User: The target is a bacterial lipocalin-like domain-containing protein.

Target sequence: MKNLLSMLLVFSFLCTIGCEDDEATTSDTVVGVWNMISITILSDGNTMNIDAGSDYSMVMTFNEDGTYSNQGVMDGESHSESGTWSTSGNTLTTIFDDEGETITDVWDYTLSGSSLSITITDTDEEGTFTITYNFTKG

Starting nanobody, numbered sequentially: QVQLVESGGGLVQAGGSLRLSCAASGSISSMTVVGWYRQAPGKQRELVAAILPDGSTDYADSVKGRFTLSRDNAKNTVYLQMNSLKPEDTAVYYCNVFSRGRYWGQGTQVTVSS

Reply: All structures and binding effects discussed here are inferred by computation, not observed in experiments.

User: What does Ser30Ile/Pro53Arg do to the nanobody?

Reply: This mutant is a better predicted binder than the start and becomes the working design. In CDR1, Ser30 made a backbone hydrogen bond to the target's Tyr56, whereas Ile30 lies against the target's Met58, Asn70, Gln71, Met74 and His79. In CDR2, Arg53 keeps proline's contact with the target's Met74 but loses Tyr56. Burying a branched hydrophobic side chain beside methionines plausibly helps, though neither substitution is tested alone.

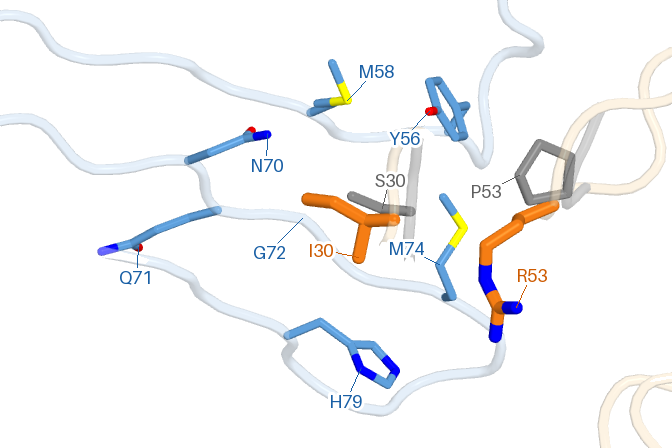
Ser30Ile/Pro53Arg near the target's Tyr56, Met58 and Met74, with old side chains gray, new ones orange and target residues blue. Only one of the repeated predictions is pictured each time, with dashes for its possible hydrogen bonds; the text counts only contacts that most of the models share.

User: What about Met31Asn/Arg53Ser?

Reply: It scores below the working design, so both substitutions are dropped. Met31 in CDR1 nestles among the target's Met58, Trp107 and Tyr133. Asn31 keeps the backbone hydrogen bond to Tyr133 and adds a bond to the target's Asn70, but gives up that hydrophobic packing. Ser53 hardly reaches the target's Met74. Either loss of nonpolar contact could be responsible.

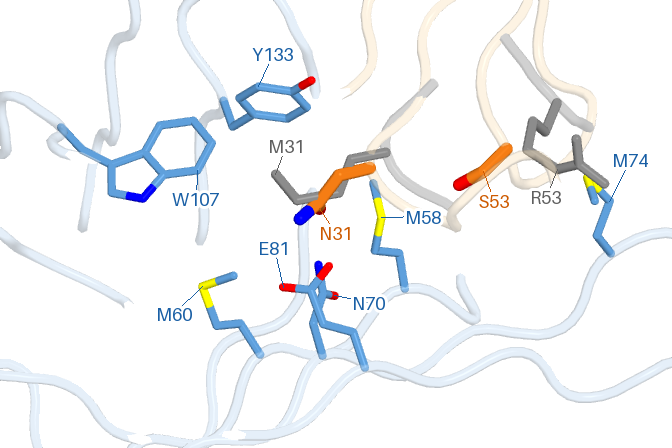
Met31Asn/Arg53Ser with the target's Met58, Asn70, Met74, Trp107 and Tyr133.

User: How does Asp58Glu/Arg100Leu fare?

Reply: It is a far poorer predicted binder and is set aside. Asp58 in CDR2 sits against the target's Met48 and Ile50 and hydrogen-bonds to the backbone of Asn49. Arg100 in CDR3 forms salt bridges with the target's Glu81 and Asp105. Glutamate lengthens one side chain and leucine removes the other's charge, but the mutant cannot be placed reliably, so its contacts are unknown.

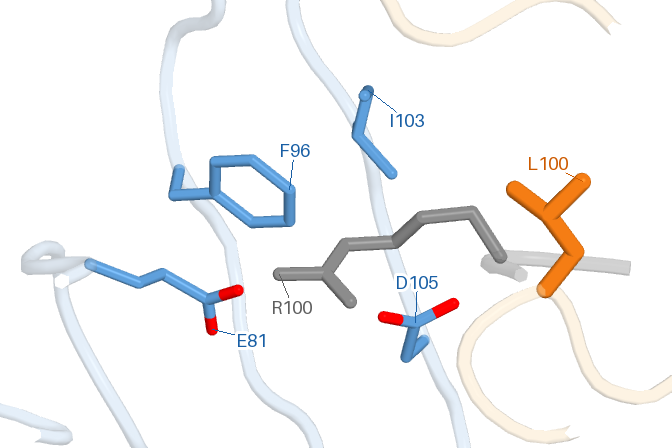
Arg100Leu beside the target's Glu81, Phe96, Ile103 and Asp105.

User: And Asp54Ala/Asp58Pro?

Reply: This mutant scores far below the working design, with no trustworthy binding position, and is discarded. In CDR2, Asp54 hydrogen-bonds to the backbone of the target's Gly53 and touches Tyr56. Alanine cannot make that side-chain bond, while proline at 58 may distort the stretch facing the target's Met48 to Ile50. Their effects cannot be separated.

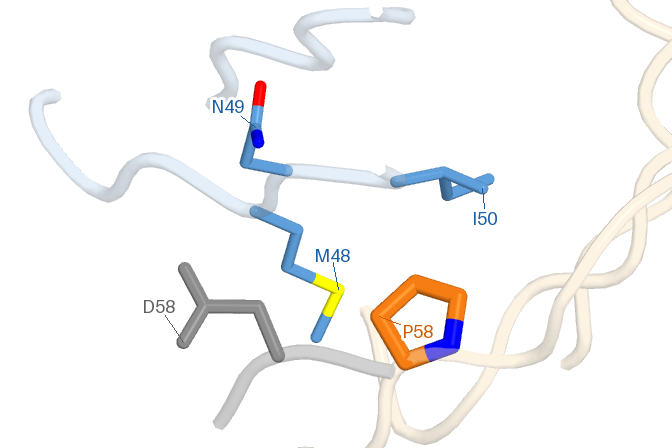
Asp58Pro alongside the target's Met48, Asn49 and Ile50.

User: What happens with Val33Ile?

Reply: The result is a poorer predicted binder, so valine stays. Val33 in CDR1 touches the target's Tyr133, while Ile33 meets Ile39, Ile41 and Ile131 instead. Those partners suit isoleucine chemically, but the nanobody shifts: its Asp58 leaves the target's Ile50, and its Arg100 no longer lies against the target's Asp105. The extra methyl group may be too much for this spot.

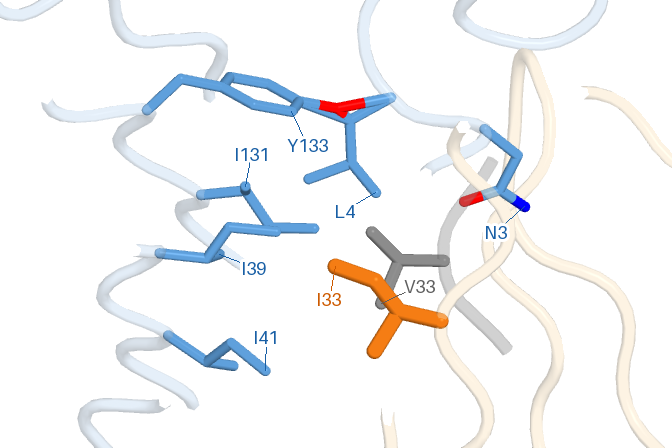
Val33Ile among the target's Ile39, Ile41, Ile131 and Tyr133.

User: How about Ile28Leu/Thr32Ser?

Reply: It scores above the working design and replaces it. Neither CDR1 position contacts the target consistently, before or after, but their neighbors gain. Ser29 and the backbone of Ile30 now hydrogen-bond to the target's Glu81, and the binder's Met31 reaches the target's Met60. The benefit is probably indirect, through the way the loop settles.

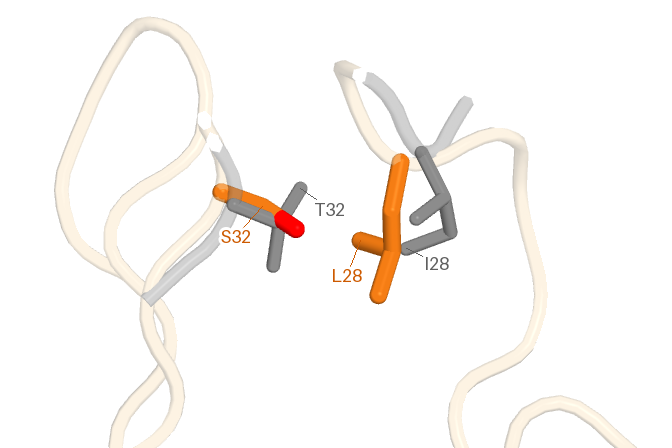
Ile28Leu/Thr32Ser, with no target residue close enough to be drawn.

User: What does Thr57Trp/Arg102Ile give?

Reply: A poorer predicted binder, which is not kept. Position 57 in CDR2 only grazes the target's Ile50 with either side chain. In CDR3, Ile102 retains arginine's contacts with the target's Asp122 and Phe129 but loses its salt bridge to Asp124. The CDR1 hydrogen bonds to the target's Glu81 also disappear. These losses may outweigh new framework contacts, including a salt bridge from the binder's Arg45 to that same Asp124.

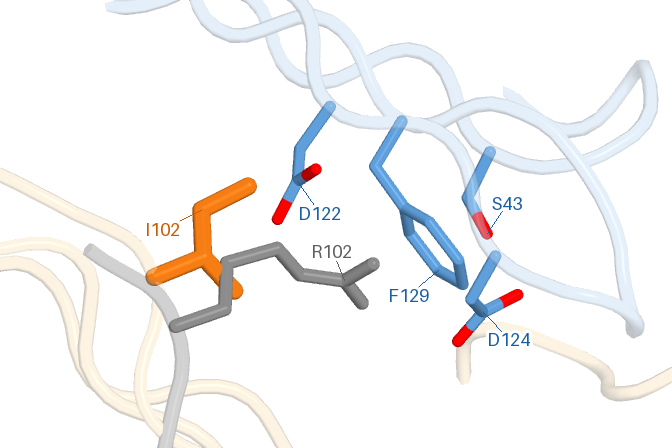
Arg102Ile near the target's Asp122, Asp124 and Phe129.

User: And Asp54Thr?

Reply: This is a better predicted binder and the new working design. Asp54 rested against the target's Tyr56, whereas Thr54 meets Met58, which may prefer an uncharged neighbor with a methyl group. The binder's Ser56 moves its hydrogen bond from the backbone of the target's Gly53 to that of Asp51. CDR1 loses contact with the target's His79 and Trp107, so the contacts only partly explain the gain.

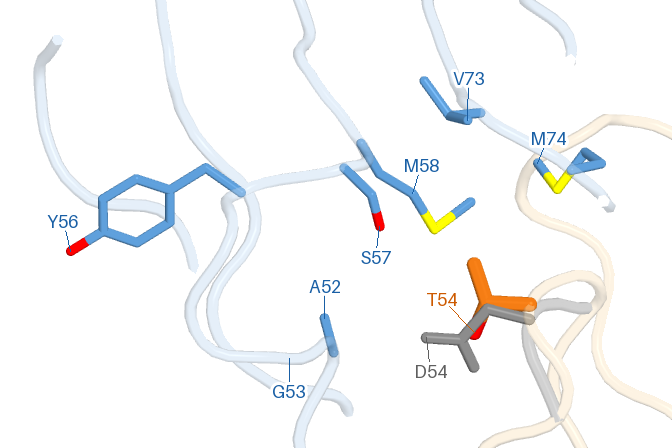
Asp54Thr near the target's Gly53, Tyr56 and Met58.

User: What comes of Phe98Val/Arg100Leu?

Reply: The mutant falls far below the working design in the predictions and is rejected. Phe98 in CDR3 spans the target's Trp107, Ile120, Phe129, Ile131 and Tyr133, while the smaller Val98 meets only Ile41. Leu100 loses arginine's salt bridge to the target's Glu81 and its contact with Phe96 and Ile103, merely brushing Asp122. Together they appear to pull CDR3 away from its partners.

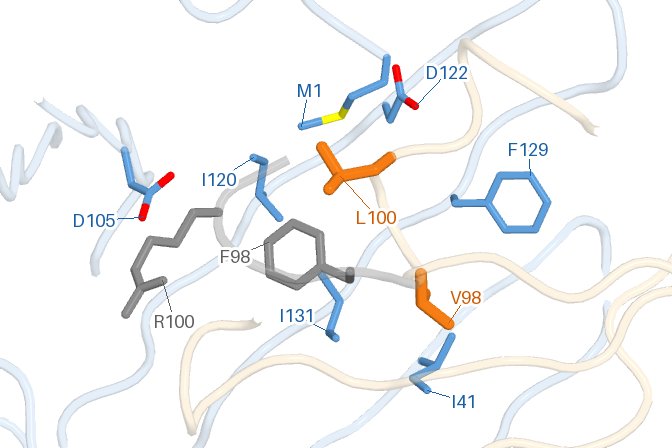
Phe98Val/Arg100Leu with the target's Ile41, Asp105, Ile120, Phe129 and Ile131.

User: What about Thr57Asp/Phe98Glu/Arg100Gly?

Reply: It scores above the working design, and all three substitutions carry forward. Asp57, like threonine, only skims the target's Ile50. Glu98 keeps contact with the target's Ile120, Phe129 and Ile131, but loses Trp107 and Tyr133 and puts a negative charge near Asp122, which hardly explains a gain.

Gly100 trades arginine's side-chain contacts for a backbone hydrogen bond to the target's Asp105. The binder's Gln1 and Ser27 gain hydrogen bonds to the target's Glu101 and Asp98, respectively. Removing the long side chain may allow a closer fit here, though this mutant cannot assign the credit.

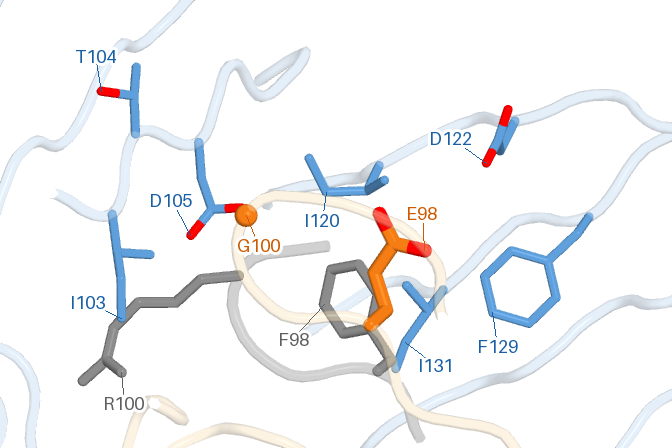
Phe98Glu/Arg100Gly near the target's Asp105, Ile120, Asp122, Phe129 and Ile131.

User: Does Ser27Ala change anything?

Reply: It scores about level with the working design, which keeps serine. Ser27 in CDR1 hydrogen-bonds to the side chain and backbone of the target's Asp98. Ala27 loses those bonds but lies against the target's Asp98, Glu101 and Ile103, with a backbone hydrogen bond to Glu101. The hydroxyl therefore seems dispensable.

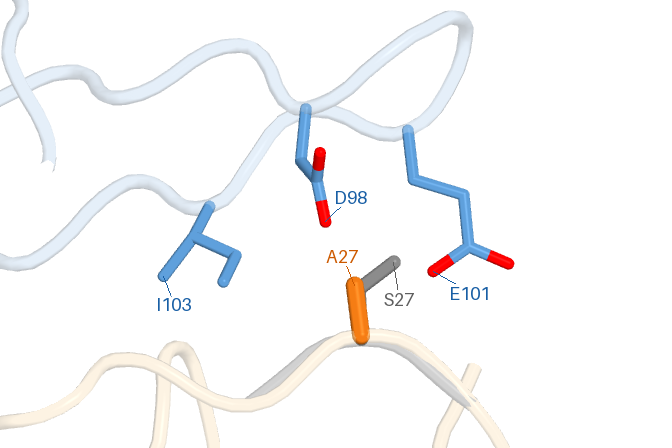
Ser27Ala beside the target's Asp98, Glu101 and Ile103.

User: And Leu28Ile?

Reply: Predicted binding is essentially unchanged, and leucine stays. Leu28 lightly brushes the target's Glu81, Asp98 and Ile103, and Ile28 only Asp98. Restoring the original residue costs little, which hints that Ser32 mattered more in the earlier pair, although the surrounding sequence has since changed.

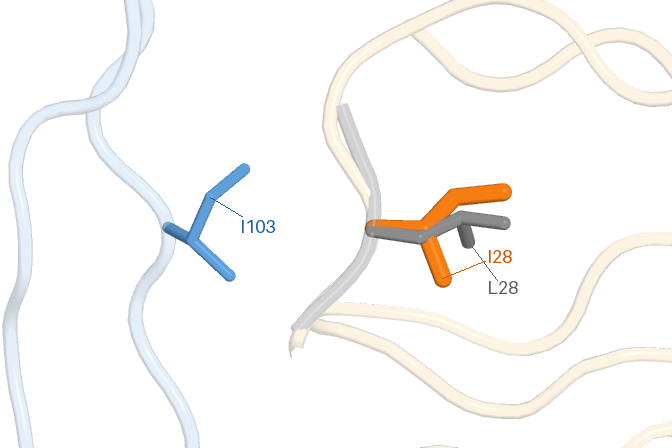
Leu28Ile near the target's Ile103.

User: How does Ile30Pro/Ser99Asp do?

Reply: It is a far poorer predicted binder and goes no further. Ile30 covers the target's Met58, Asn70, Gln71, Met74, Ser80 and Glu81, with a backbone hydrogen bond to Glu81. Pro30, lacking a backbone NH, meets only the target's Met74 and Asp75. In CDR3, Asp99 loses serine's faint contact with the target's Ile103 and Asp105, perhaps through charge repulsion. The nanobody shifts, and its Gln1 and Ser27 lose their hydrogen bonds.

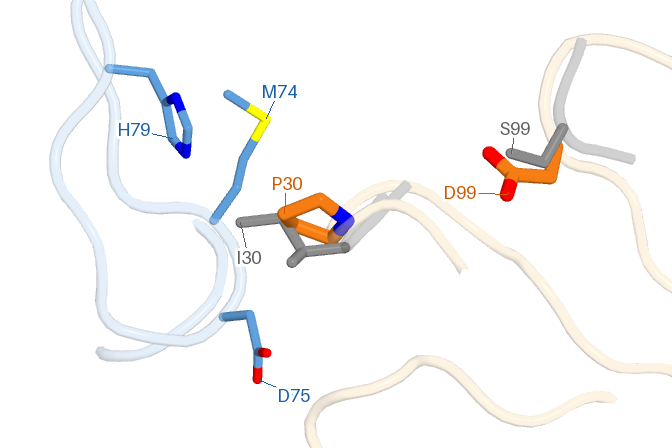
Ile30Pro/Ser99Asp near the target's Met74, Asp75 and His79, with the old binder laid onto the new pose.

User: What about Ser32Leu/Ile51Pro?

Reply: This pair scores far below the working design and is dropped. Ser32 only just reaches the target's Tyr133, and the binder's Ile51, in CDR2, only just reaches the target's Ile50. The mutant has no dependable modelled placement, so contacts offer no explanation. Added bulk at 32 or proline at 51 may disturb the loops themselves.

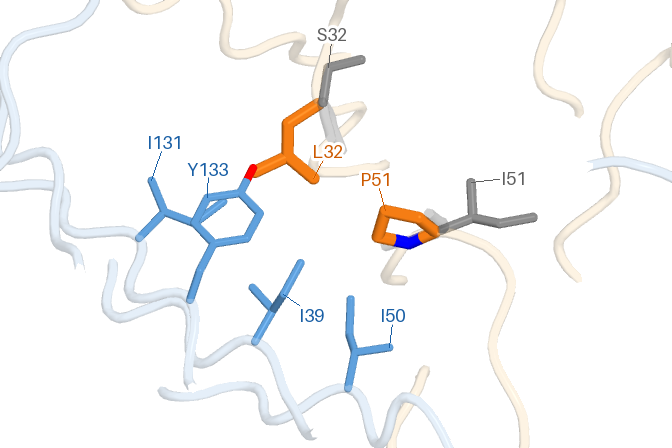
Ser32Leu/Ile51Pro laid onto the earlier design's pose, near the target's Ile39, Ile50, Ile131 and Tyr133.

User: What does Gly100Arg do?

Reply: It makes a far poorer predicted binder, so glycine remains. Arginine regains salt bridges to the target's Glu81 and Asp105 and contact with Phe96 and Ile103. However, glycine's backbone hydrogen bond to Asp105 goes, as do the bonds from the binder's Gln1 and Ser27. This single substitution shows that Gly100 matters in this sequence, probably because it permits a fit worth more than the salt bridges.

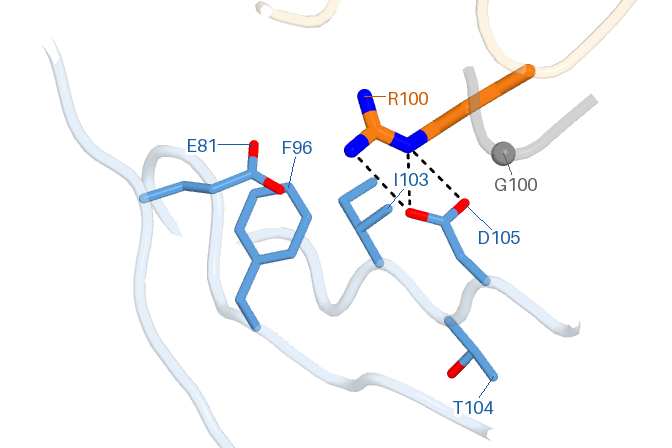
Gly100Arg with the target's Glu81, Phe96, Ile103 and Asp105.

User: And Leu52Ile/Gly101Leu?

Reply: The mutant scores far below the working design and is not adopted. Ile52 in CDR2 touches the target's Ile39 and Ile50, just as leucine does. In CDR3, Leu101 loses glycine's slight contact with the target's Asp105. Elsewhere, the binder's Ile30 leaves the target's Met58 and Ser80, and its Asp58 leaves Ile50. Altered loop shape could be the cause, but the direct contacts explain little.

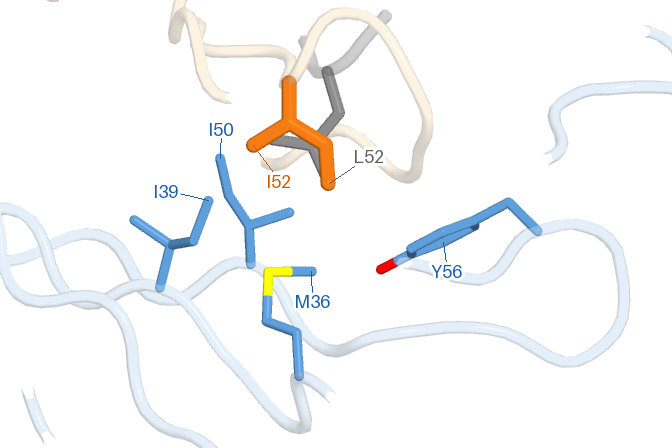
Leu52Ile among the target's Met36, Ile39, Ile50 and Tyr56.

User: Which design is best overall?

Reply: The working design, carrying Ile28Leu/Ser30Ile/Thr32Ser/Pro53Arg/Asp54Thr/Thr57Asp/Phe98Glu/Arg100Gly. It is a far better predicted binder than the start, with a confidently modelled interface.

Final sequence: QVQLVESGGGLVQAGGSLRLSCAASGSLSIMSVVGWYRQAPGKQRELVAAILRTGSDDYADSVKGRFTLSRDNAKNTVYLQMNSLKPEDTAVYYCNVESGGRYWGQGTQVTVSS

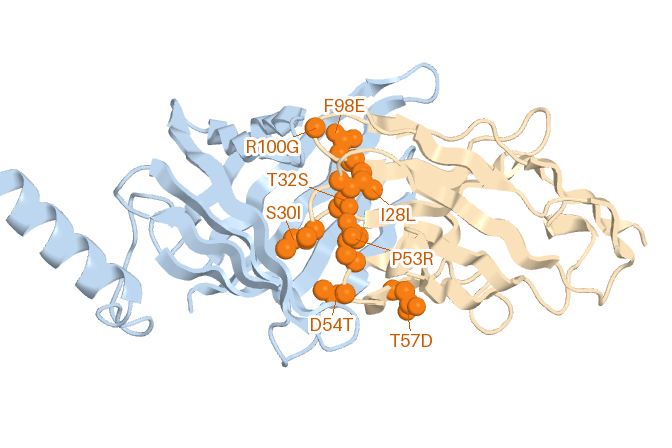
The whole final complex, with the target pale blue, the binder pale orange and side chains that differ from the start as orange spheres.

User: What does this target want from a binder?

Reply: The predictions favor hydrophobic side chains against its methionine-rich and aromatic surface. The binder's Ile30 lies against the target's Met58 and Met74, and its Met31 against Met58, Met60, Trp107 and Tyr133. The binder's Val33, Leu47 and Leu52 cover the target's Ile131, Ile41, Met48, Ile39 and Ile50. Valine is preferred to isoleucine at binder position 33, and threonine to aspartate at 54.

The target's acidic residues take polar partners: Glu81 bonds with the binder's Ser29 and Ile30 backbone, and Asp124 pairs with its Arg45 and Arg102. At binder position 100, however, the final sequence strongly favors glycine, bonding through its backbone to the target's Asp105. Position 98 reaches the target's Ile120, Phe129 and Ile131 as phenylalanine or glutamate, while 27 and 28 tolerate conservative changes.

The predictions argue against extra bulk at 33 and against restoring Arg100. They also advise caution with proline at 30, 51 or 58, leucine at 32, 100 or 101, and replacing Met31, Asp58 or Arg102, although each of those is tested only alongside another substitution.